# Tuning a helical minibinder against a TetR-type protein

The target was an HTH TetR-type domain-containing protein from Gammaproteobacteria, possibly just one domain of it. Its site was a mostly helical surface with both hydrophobic and charged side chains.

Target sequence: MTSKLEIRHKQRQDEIINAARRCFRRCGFHAASMSQIASEAQLSVGQIYRYFANKDAIIEEMVRRIIDFRIAQMDIDARTDHFPEVLALRKSLNEDDDALIAGSGCRSHTQPAGYGNA

Starting binder, 72 residues: DEDEDEDLERIKPIIQRIFGESFERLAKKLKSDSKKKQKFIYALFPRDIVEIISEVIDFIFGDDDDDEDDEQ

Co-folded model of the target and the binder:
Amino acid sequence: MTSKLEIRHKQRQDEIINAARRCFRRCGFHAASMSQIASEAQLSVGQIYRYFANKDAIIEEMVRRIIDFRIAQMDIDARTDHFPEVLALRKSLNEDDDALIAGSGCRSHTQPAGYGNA
Amino acid sequence: DEDEDEDLERIKPIIQRIFGESFERLAKKLKSDSKKKQKFIYALFPRDIVEIISEVIDFIFGDDDDDEDDEQ
């Protein structure tokens, strides 16, 4: 019973997000208005504000969905039987970055005495 | 190009905040998991935020159509 109302609410949020995405891609975030997004979603201005307070709130939900999906993928990868192999690969990539930064000569305690060799 | 810069400056803080919140939720769930899994997730984190930022930008401003196949 309660799930029917929740499903309709989520469906309406999905419709608004898809409409907003189309508006943002068409004319950019700054130029898209809540009124344009409501029209794109076939909603009144009053209806869209029931779901999102402003454009930033719509962006927040878009971002949240993408990031949550990606983080869920990382959690799944961490649970696989291939975990040690994946970790070794990631360490190799991170060490290359760290070695590059460390090799930039940030430390001064290396070989200052070599200067005196003429 | 000024309009894209303003949009990016508006959106980047949102991406960073939501990523931090989502990662903290993941970390709480992983406290009951092995330390190896926790280390794996932390090892992935810095690289994946760059990819996530790029993906969010592409989702909002990028092409919907995947026309990078030949003949398209």
């Amino acid at each position: 019973m309660t799930s029917k109302l929740e499903i309709r609410h989520k469906q309406r949020q999905d419709e608004i997000i898809n409409a907003a995405r189309r508006c943002f891609r068409r004319c950019g975030f700054h130029a898209a208005s809540m009124s344009q997004i409501a029209s794109e979603a076939q909603l009144s201005v009053g209806q869209i504000y029931r779901y999102f307070a402003n454009k930033d709130a719509i962006i927040e939900e878009m971002v949240r969905r993408i990031i949550d999906f990606r983080i869920a993928q990382m959690d799944i990868d961490a649970r696989t039987d291939h975990f040690p192999e994946v970790l070794a690969l990631r360490k190799s990539l991170n060490e290359d970055d760290d070695a590059l930064i460390a090799g930039s000569g940030c430390r001064s305690h290396t070989q200052p005495a070599g200067y005196g060799n003429a | 190009d000024e309009d894209e810069d303003e949009d990016l400056e508006r959106i980047k803080p949102i991406i960073q905040r939501i990523f931090g919140e989502s990662f903290e939720r993941l970390a709480k769930k992983l406290k009951s998991d092995s330390k190896k899994k926790q280390k794996f997730i932390y090892a992935l984190f810095p690289r994946d935020i760059v990819e996530i930022i790029s993906e969010v930008i592409d989702f909002i401003f990028g092409d919907d159509d995947d026309d990078e196949d030949d003949e398209q």

All structures and outcomes here were computed, with no experimental check. A script chose the mutations, and each mutant was compared with the reference, meaning the best design up to then. Mutations were always in the binder, and the residues named as their contacts belong to the target.

## Helix 1 and the end of helix 2

The first mutant had tyrosine in place of Phe19, which packed on target Ile67. Its predicted hold on the target was firmer than the starting design's, so it became the reference. Tyr19 reached Ile71 as well as Ile67, and binder Ser22, Phe23 and Leu26 gained contacts along target Ile71 and Met74. Helix 1 probably sat better on this hydrophobic strip.

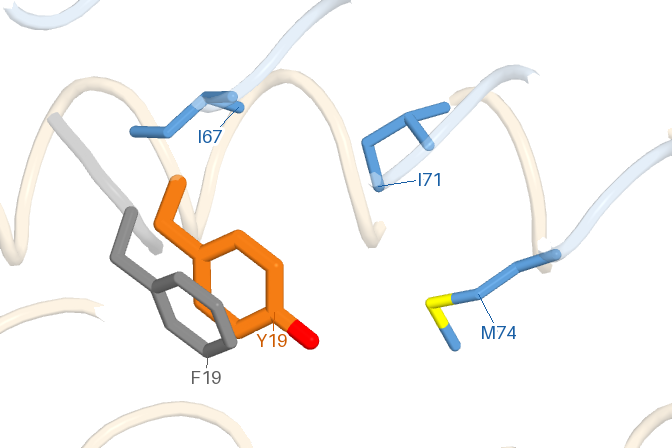
Tyrosine in place of Phe19 beside target Ile67, Ile71 and Met74, with the old side chain gray, the new one orange and the target blue. In every panel, a dashed line is a polar contact in that particular model; the text follows the consensus of the predictions, so the two can differ.

Next came serine in place of Asp1, which had no steady contact, and leucine in place of Phe61, which touched target Phe24 and Phe29. Predicted affinity increased, and both mutations were kept. Ser1 stayed free, while Leu61 touched only Phe24. Leucine may have fitted this aromatic patch more easily, though it was not tested alone.

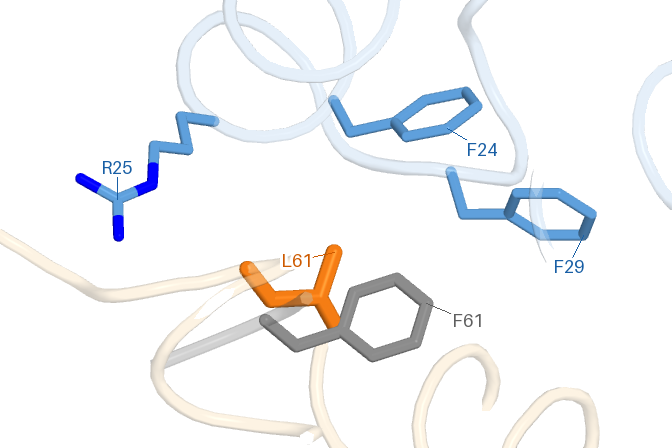
Leucine in place of Phe61, with target Phe24, Arg25 and Phe29.

Tyrosine in place of Arg10 was paired with asparagine in place of Leu30. The arginine had packed on target Phe29 and formed a salt bridge with Asp56, while the leucine touched Ala78. The model suggested far lower affinity, and the reference stood. The binder shifted, Tyr10 offered Asp56 a hydrogen bond but no charge, and Asn30 only grazed Asp75. Losing either the ion pair or the hydrophobic contact could have mattered.

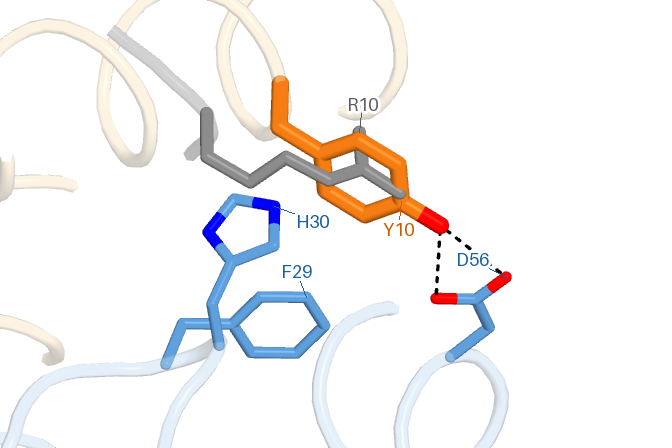
Tyrosine in place of Arg10, with target Phe29, His30 and Asp56.

## Helix 2 and its neighbours

One mutant carried arginine in place of Lys37, which hydrogen-bonded to the backbone of target Ala78, and alanine in place of Ile41, which packed on Met74, Phe83 and Leu87. Predicted affinity declined. In the shifted pose, Arg37 lay against the like-charged Arg79 and Ala41 scarcely reached Met74. Repulsion and an underfilled hydrophobic patch were both plausible causes.

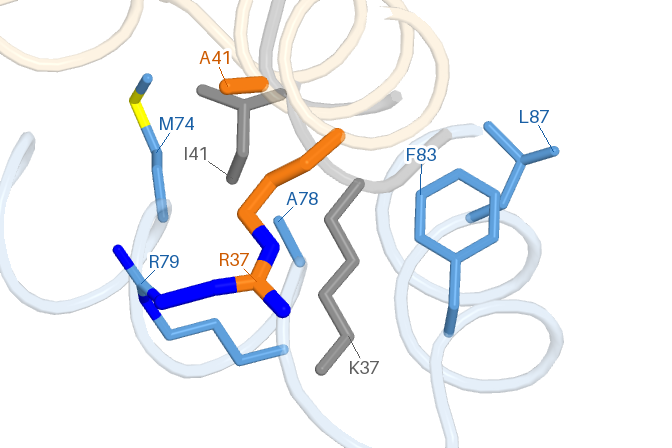
Arginine in place of Lys37 and alanine in place of Ile41, with target Met74, Ala78, Arg79, Phe83 and Leu87.

Threonine in place of Arg47 changed a residue without a steady target contact. The modelled hold was neither firmer nor looser, so the reference stayed. Thr47 found no partner either.

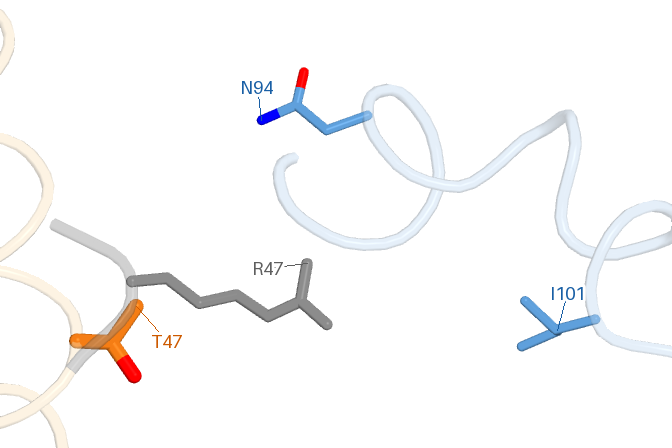
Threonine in place of Arg47, with target Asn94 and Ile101.

Another mutant had tryptophan in place of both Ile15, which packed on target Val63, and Ala43, which brushed Lys91. Predicted affinity decreased sharply. The model could not place the binder with confidence, so no new contacts could be read. One or both large rings may simply have lacked room.

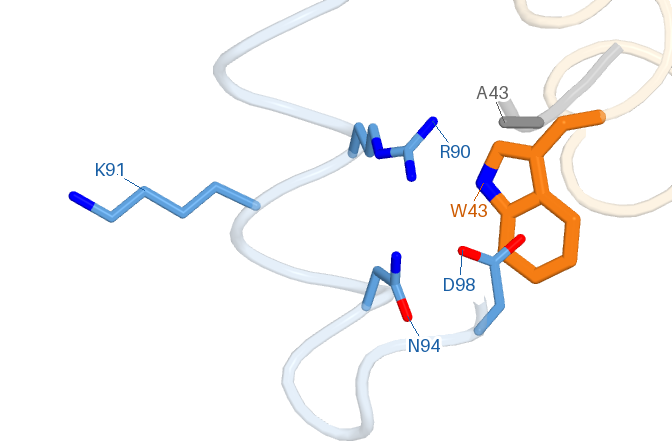
Tryptophan in place of Ala43, with target Arg90, Lys91, Asn94 and Asp98.

Isoleucine in place of Lys29 came with leucine in place of Ile52. The lysine had formed a salt bridge with target Asp75, close to Arg79, and Ile52 had packed on Ile67 and Arg70. The model put affinity far lower than before. Leu52 kept those partners, but Ile29 had none, and the binder moved, losing helix 1 contacts with Ile71 and Met74. The missing salt bridge was a likely contributor, though the change of branching at 52 could not be excluded.

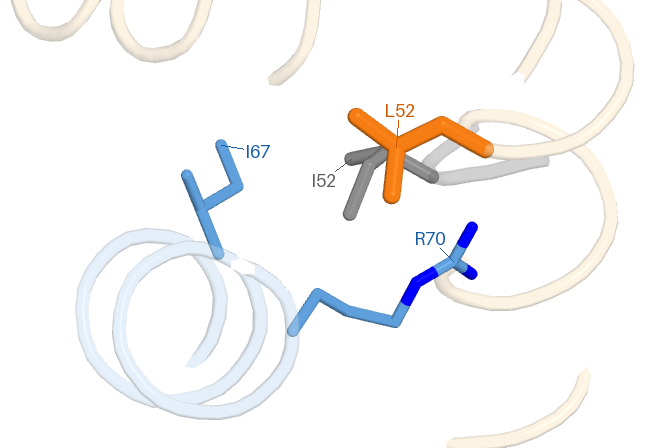
Leucine in place of Ile52 beside target Ile67 and Arg70, with the old binder laid onto the new pose.

## Around target Phe29, Ile59 and Val63

Methionine in place of Ile11 altered a residue packed on target Phe29 and Ile59. Predicted affinity declined steeply. Met11 touched the same residues, yet the pose shifted and helix 1 again lost packing on Ile71 and Met74. The compact, branched isoleucine apparently seated the helix in a way that a longer, flexible chain did not.

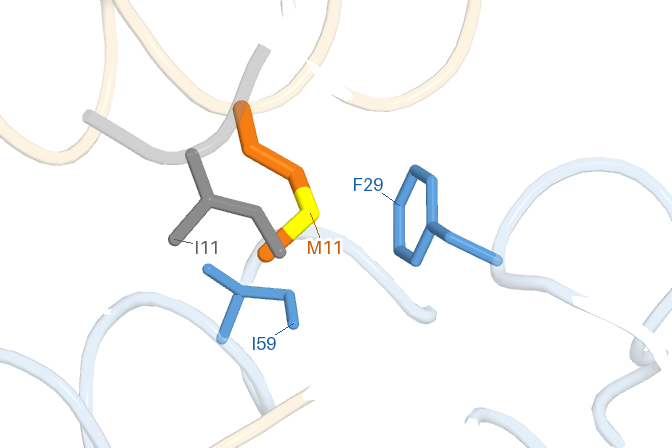
Methionine in place of Ile11, with target Phe29 and Ile59.

The following mutant had tyrosine in place of that same Ile11 and of Leu61, which rested on target Phe24. Its predicted hold was much looser. Tyr11 kept Phe29 and Ile59 and added a hydrogen bond to Asp56, while Tyr61 hardly touched Phe29. The binder shifted, and its Asp7 lost hydrogen bonds to the backbone of target Phe29 and His30. This fitted a need for isoleucine's shape at 11, although Tyr61 may have shared the blame.

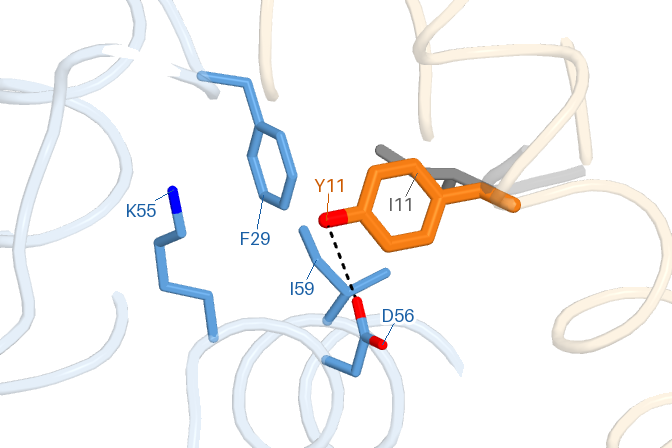
Tyrosine in place of Ile11 near target Phe29, Asp56 and Ile59, with the old binder laid onto the new pose.

Glycine in place of Ile60 removed a side chain packed on target Phe24, Ile59 and Met62. Computed affinity decreased relative to the reference. Gly60 made only glancing contacts and the pose moved, presumably because this hydrophobic pocket was left empty. Glycine also tends to destabilize helices.

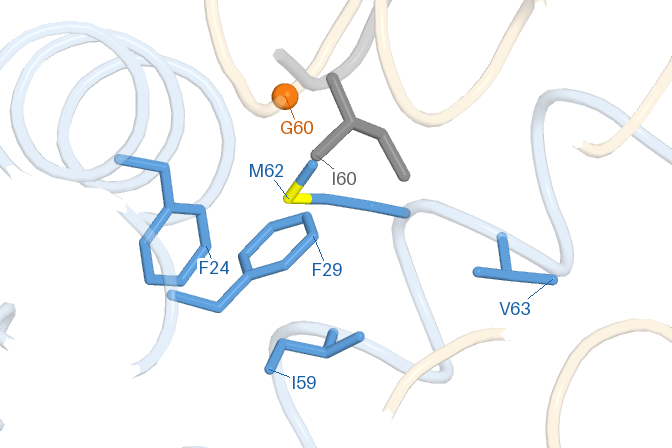
Glycine in place of Ile60, with target Phe24, Phe29, Ile59, Met62 and Val63.

Valine in place of Ile18, which touched target Glu60, Val63, Arg64 and Ile67, was combined with arginine in place of Asp65, a loop residue with no steady partner. The model suggested lower affinity. Arg65 stayed free, Val18 no longer reached Ile67, and helix 1 lost contacts with Ile71 and Met74. The shorter side chain seemed the likelier cause.

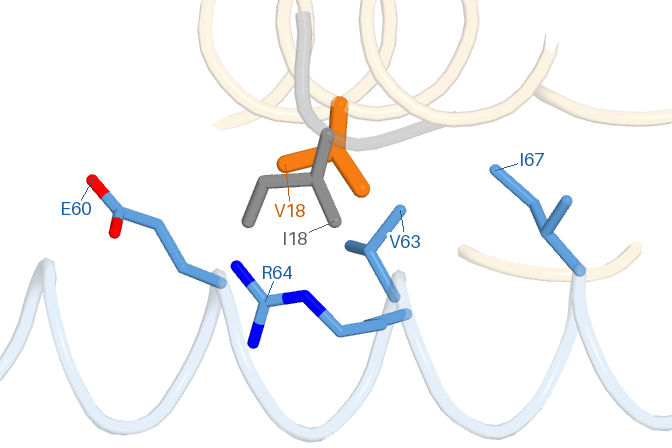
Valine in place of Ile18 near target Glu60, Val63, Arg64 and Ile67, with the old binder laid onto the new pose.

Leucine in place of Asp58, whose backbone hydrogen-bonded to target Arg25, was tried with methionine in place of Leu61, the partner of Phe24. Predicted affinity declined. The backbone bond survived, but Met61 only skimmed Phe24 and Arg25. Poorer packing, or the loss of a negative charge near Arg25, might explain it.

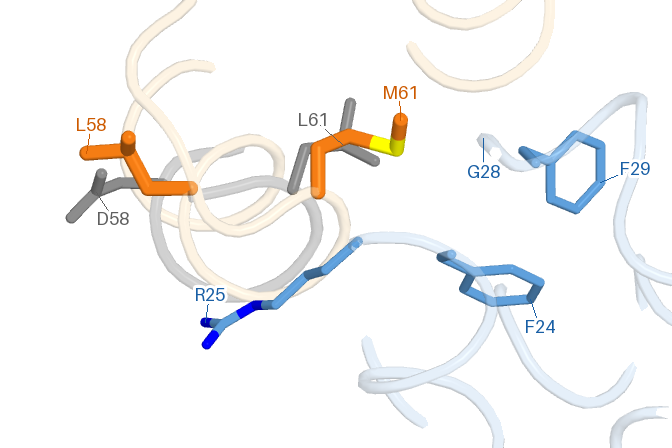
Methionine in place of Leu61 and leucine in place of Asp58, with target Phe24, Arg25, Gly28 and Phe29.

Then came tryptophan in place of Asp7 and methionine in place of Ile15. The aspartate had hydrogen-bonded to target His30 and the backbone of Phe29 and His30, while the isoleucine touched Val63. The modelled hold was far looser. Trp7 packed on Phe24, Phe29 and Ile59, binder Ile11 lost its place there, and Met15 moved to Ile67. The ring probably displaced good packing while giving up a polar anchor, though Met15 may also have hurt.

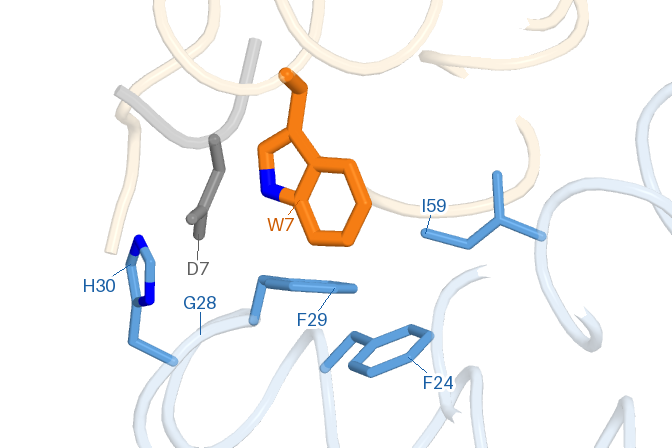
Tryptophan in place of Asp7, with target Phe24, Phe29, His30 and Ile59.

## Along helix 1 and across to helix 2

Arginine in place of Ser22, which touched target Ile71, came with leucine in place of Ile41, which sat on Met74, Phe83 and Leu87. Predicted affinity increased, and this mutant became the reference. Arg22 packed on Ile67 and Ile71 and formed a salt bridge with Asp68, despite the nearby Arg64. Leu41 kept only Met74. Arginine's nonpolar stem and charged tip plausibly suited this border, but neither mutation was isolated.

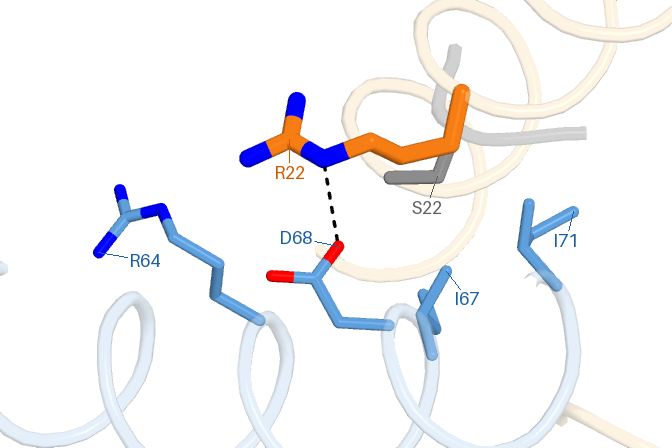
Arginine in place of Ser22, with target Arg64, Ile67, Asp68 and Ile71.

Glutamine in place of Asp3, which touched target His30, was paired with histidine in place of Leu30, which touched Ala78. The model left affinity lower than before. Both kept their contacts and added hydrogen bonds, from Gln3 to target His30 and from the new histidine to Asp75. These bonds may not have repaid the cost of shedding water, but the contacts gave no clear explanation.

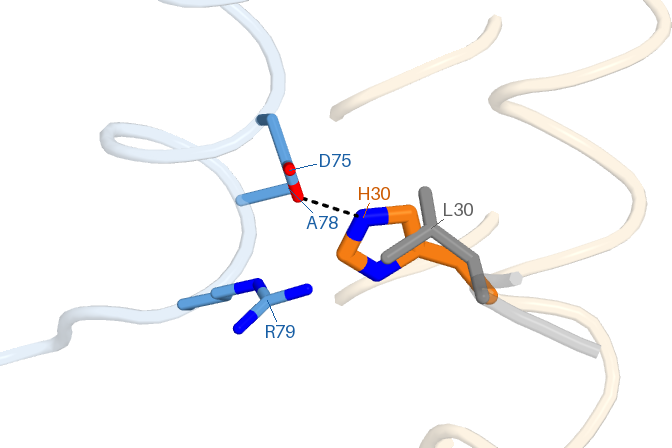
Histidine in place of Leu30, with target Asp75, Ala78 and Arg79.

Tyrosine in place of Arg10, the salt bridge partner of target Asp56, returned alongside phenylalanine in place of Leu61, which touched Phe24. Predicted affinity declined. Phe61 regained Phe29 and Tyr10 hydrogen-bonded to Asp56, but the pose shifted and binder Asp7 and Ile11 lost packing on Phe29. The added rings may have crowded that spot. Both Tyr10 mutants lost ground, which pointed to the salt bridge without proving its role.

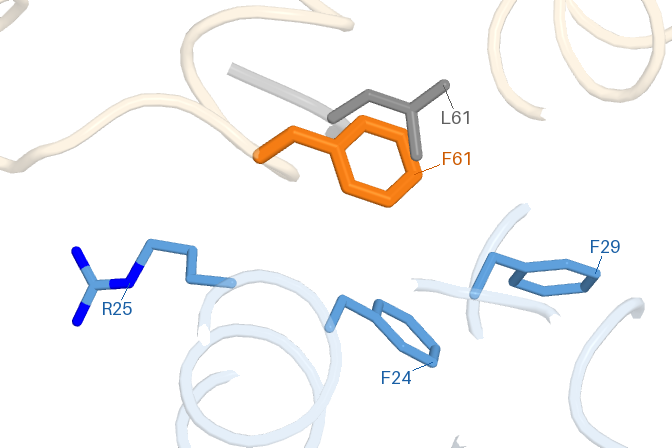
Phenylalanine in place of Leu61, with target Phe24, Arg25 and Phe29.

Leucine in place of Glu4 changed a residue with no lasting target contact. The predicted hold was about the same, and the mutation was not kept. Leu4 also stayed clear of the target.

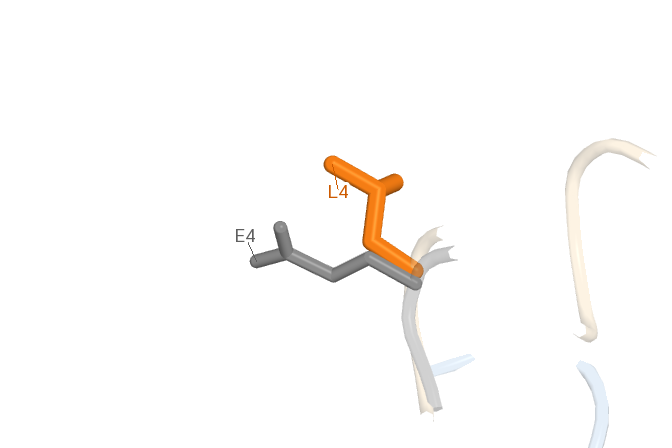
Leucine in place of Glu4, with the old binder laid onto the new pose and no target residue close enough to draw.

## What this target wants from a binder

The best design carried Ser1, Tyr19, Arg22, Leu41 and Leu61. It had a confidently modelled interface and was predicted to bind far better than the starting binder.

Final sequence: SEDEDEDLERIKPIIQRIYGERFERLAKKLKSDSKKKQKFLYALFPRDIVEIISEVIDFILGDDDDDEDDEQ

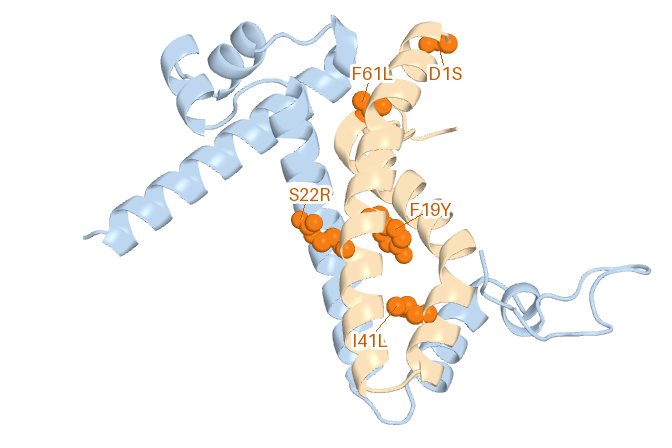
The final complex, with the target pale blue, the binder pale orange and the changed side chains as orange spheres.

The predictions favored closely fitting aliphatic side chains on the target's hydrophobic surface. Single mutants supported isoleucine at binder positions 11 and 60, around target Phe24, Phe29, Ile59 and Met62, and tyrosine at 19 beside Ile67. Paired mutations suggested isoleucine at 15 and 18, leucine at 30 and 61, and leucine or isoleucine at 41.

Around that core, the favored designs matched the target's polar groups. Binder Asp7 met the backbone of Phe29 and His30, while Arg10, Arg22 and Lys29 paired with target Asp56, Asp68 and Asp75. Binder positions 4 and 47 each tolerated the substitution tried.

The predictions argued against putting large rings at 7, 10, 11 or 15, shrinking core side chains, and giving up salt bridges, although much of that evidence came from double mutants. Extra hydrogen bonds did not guarantee a gain, and many of the poorer mutants pulled helix 1 off target Ile71 or Met74.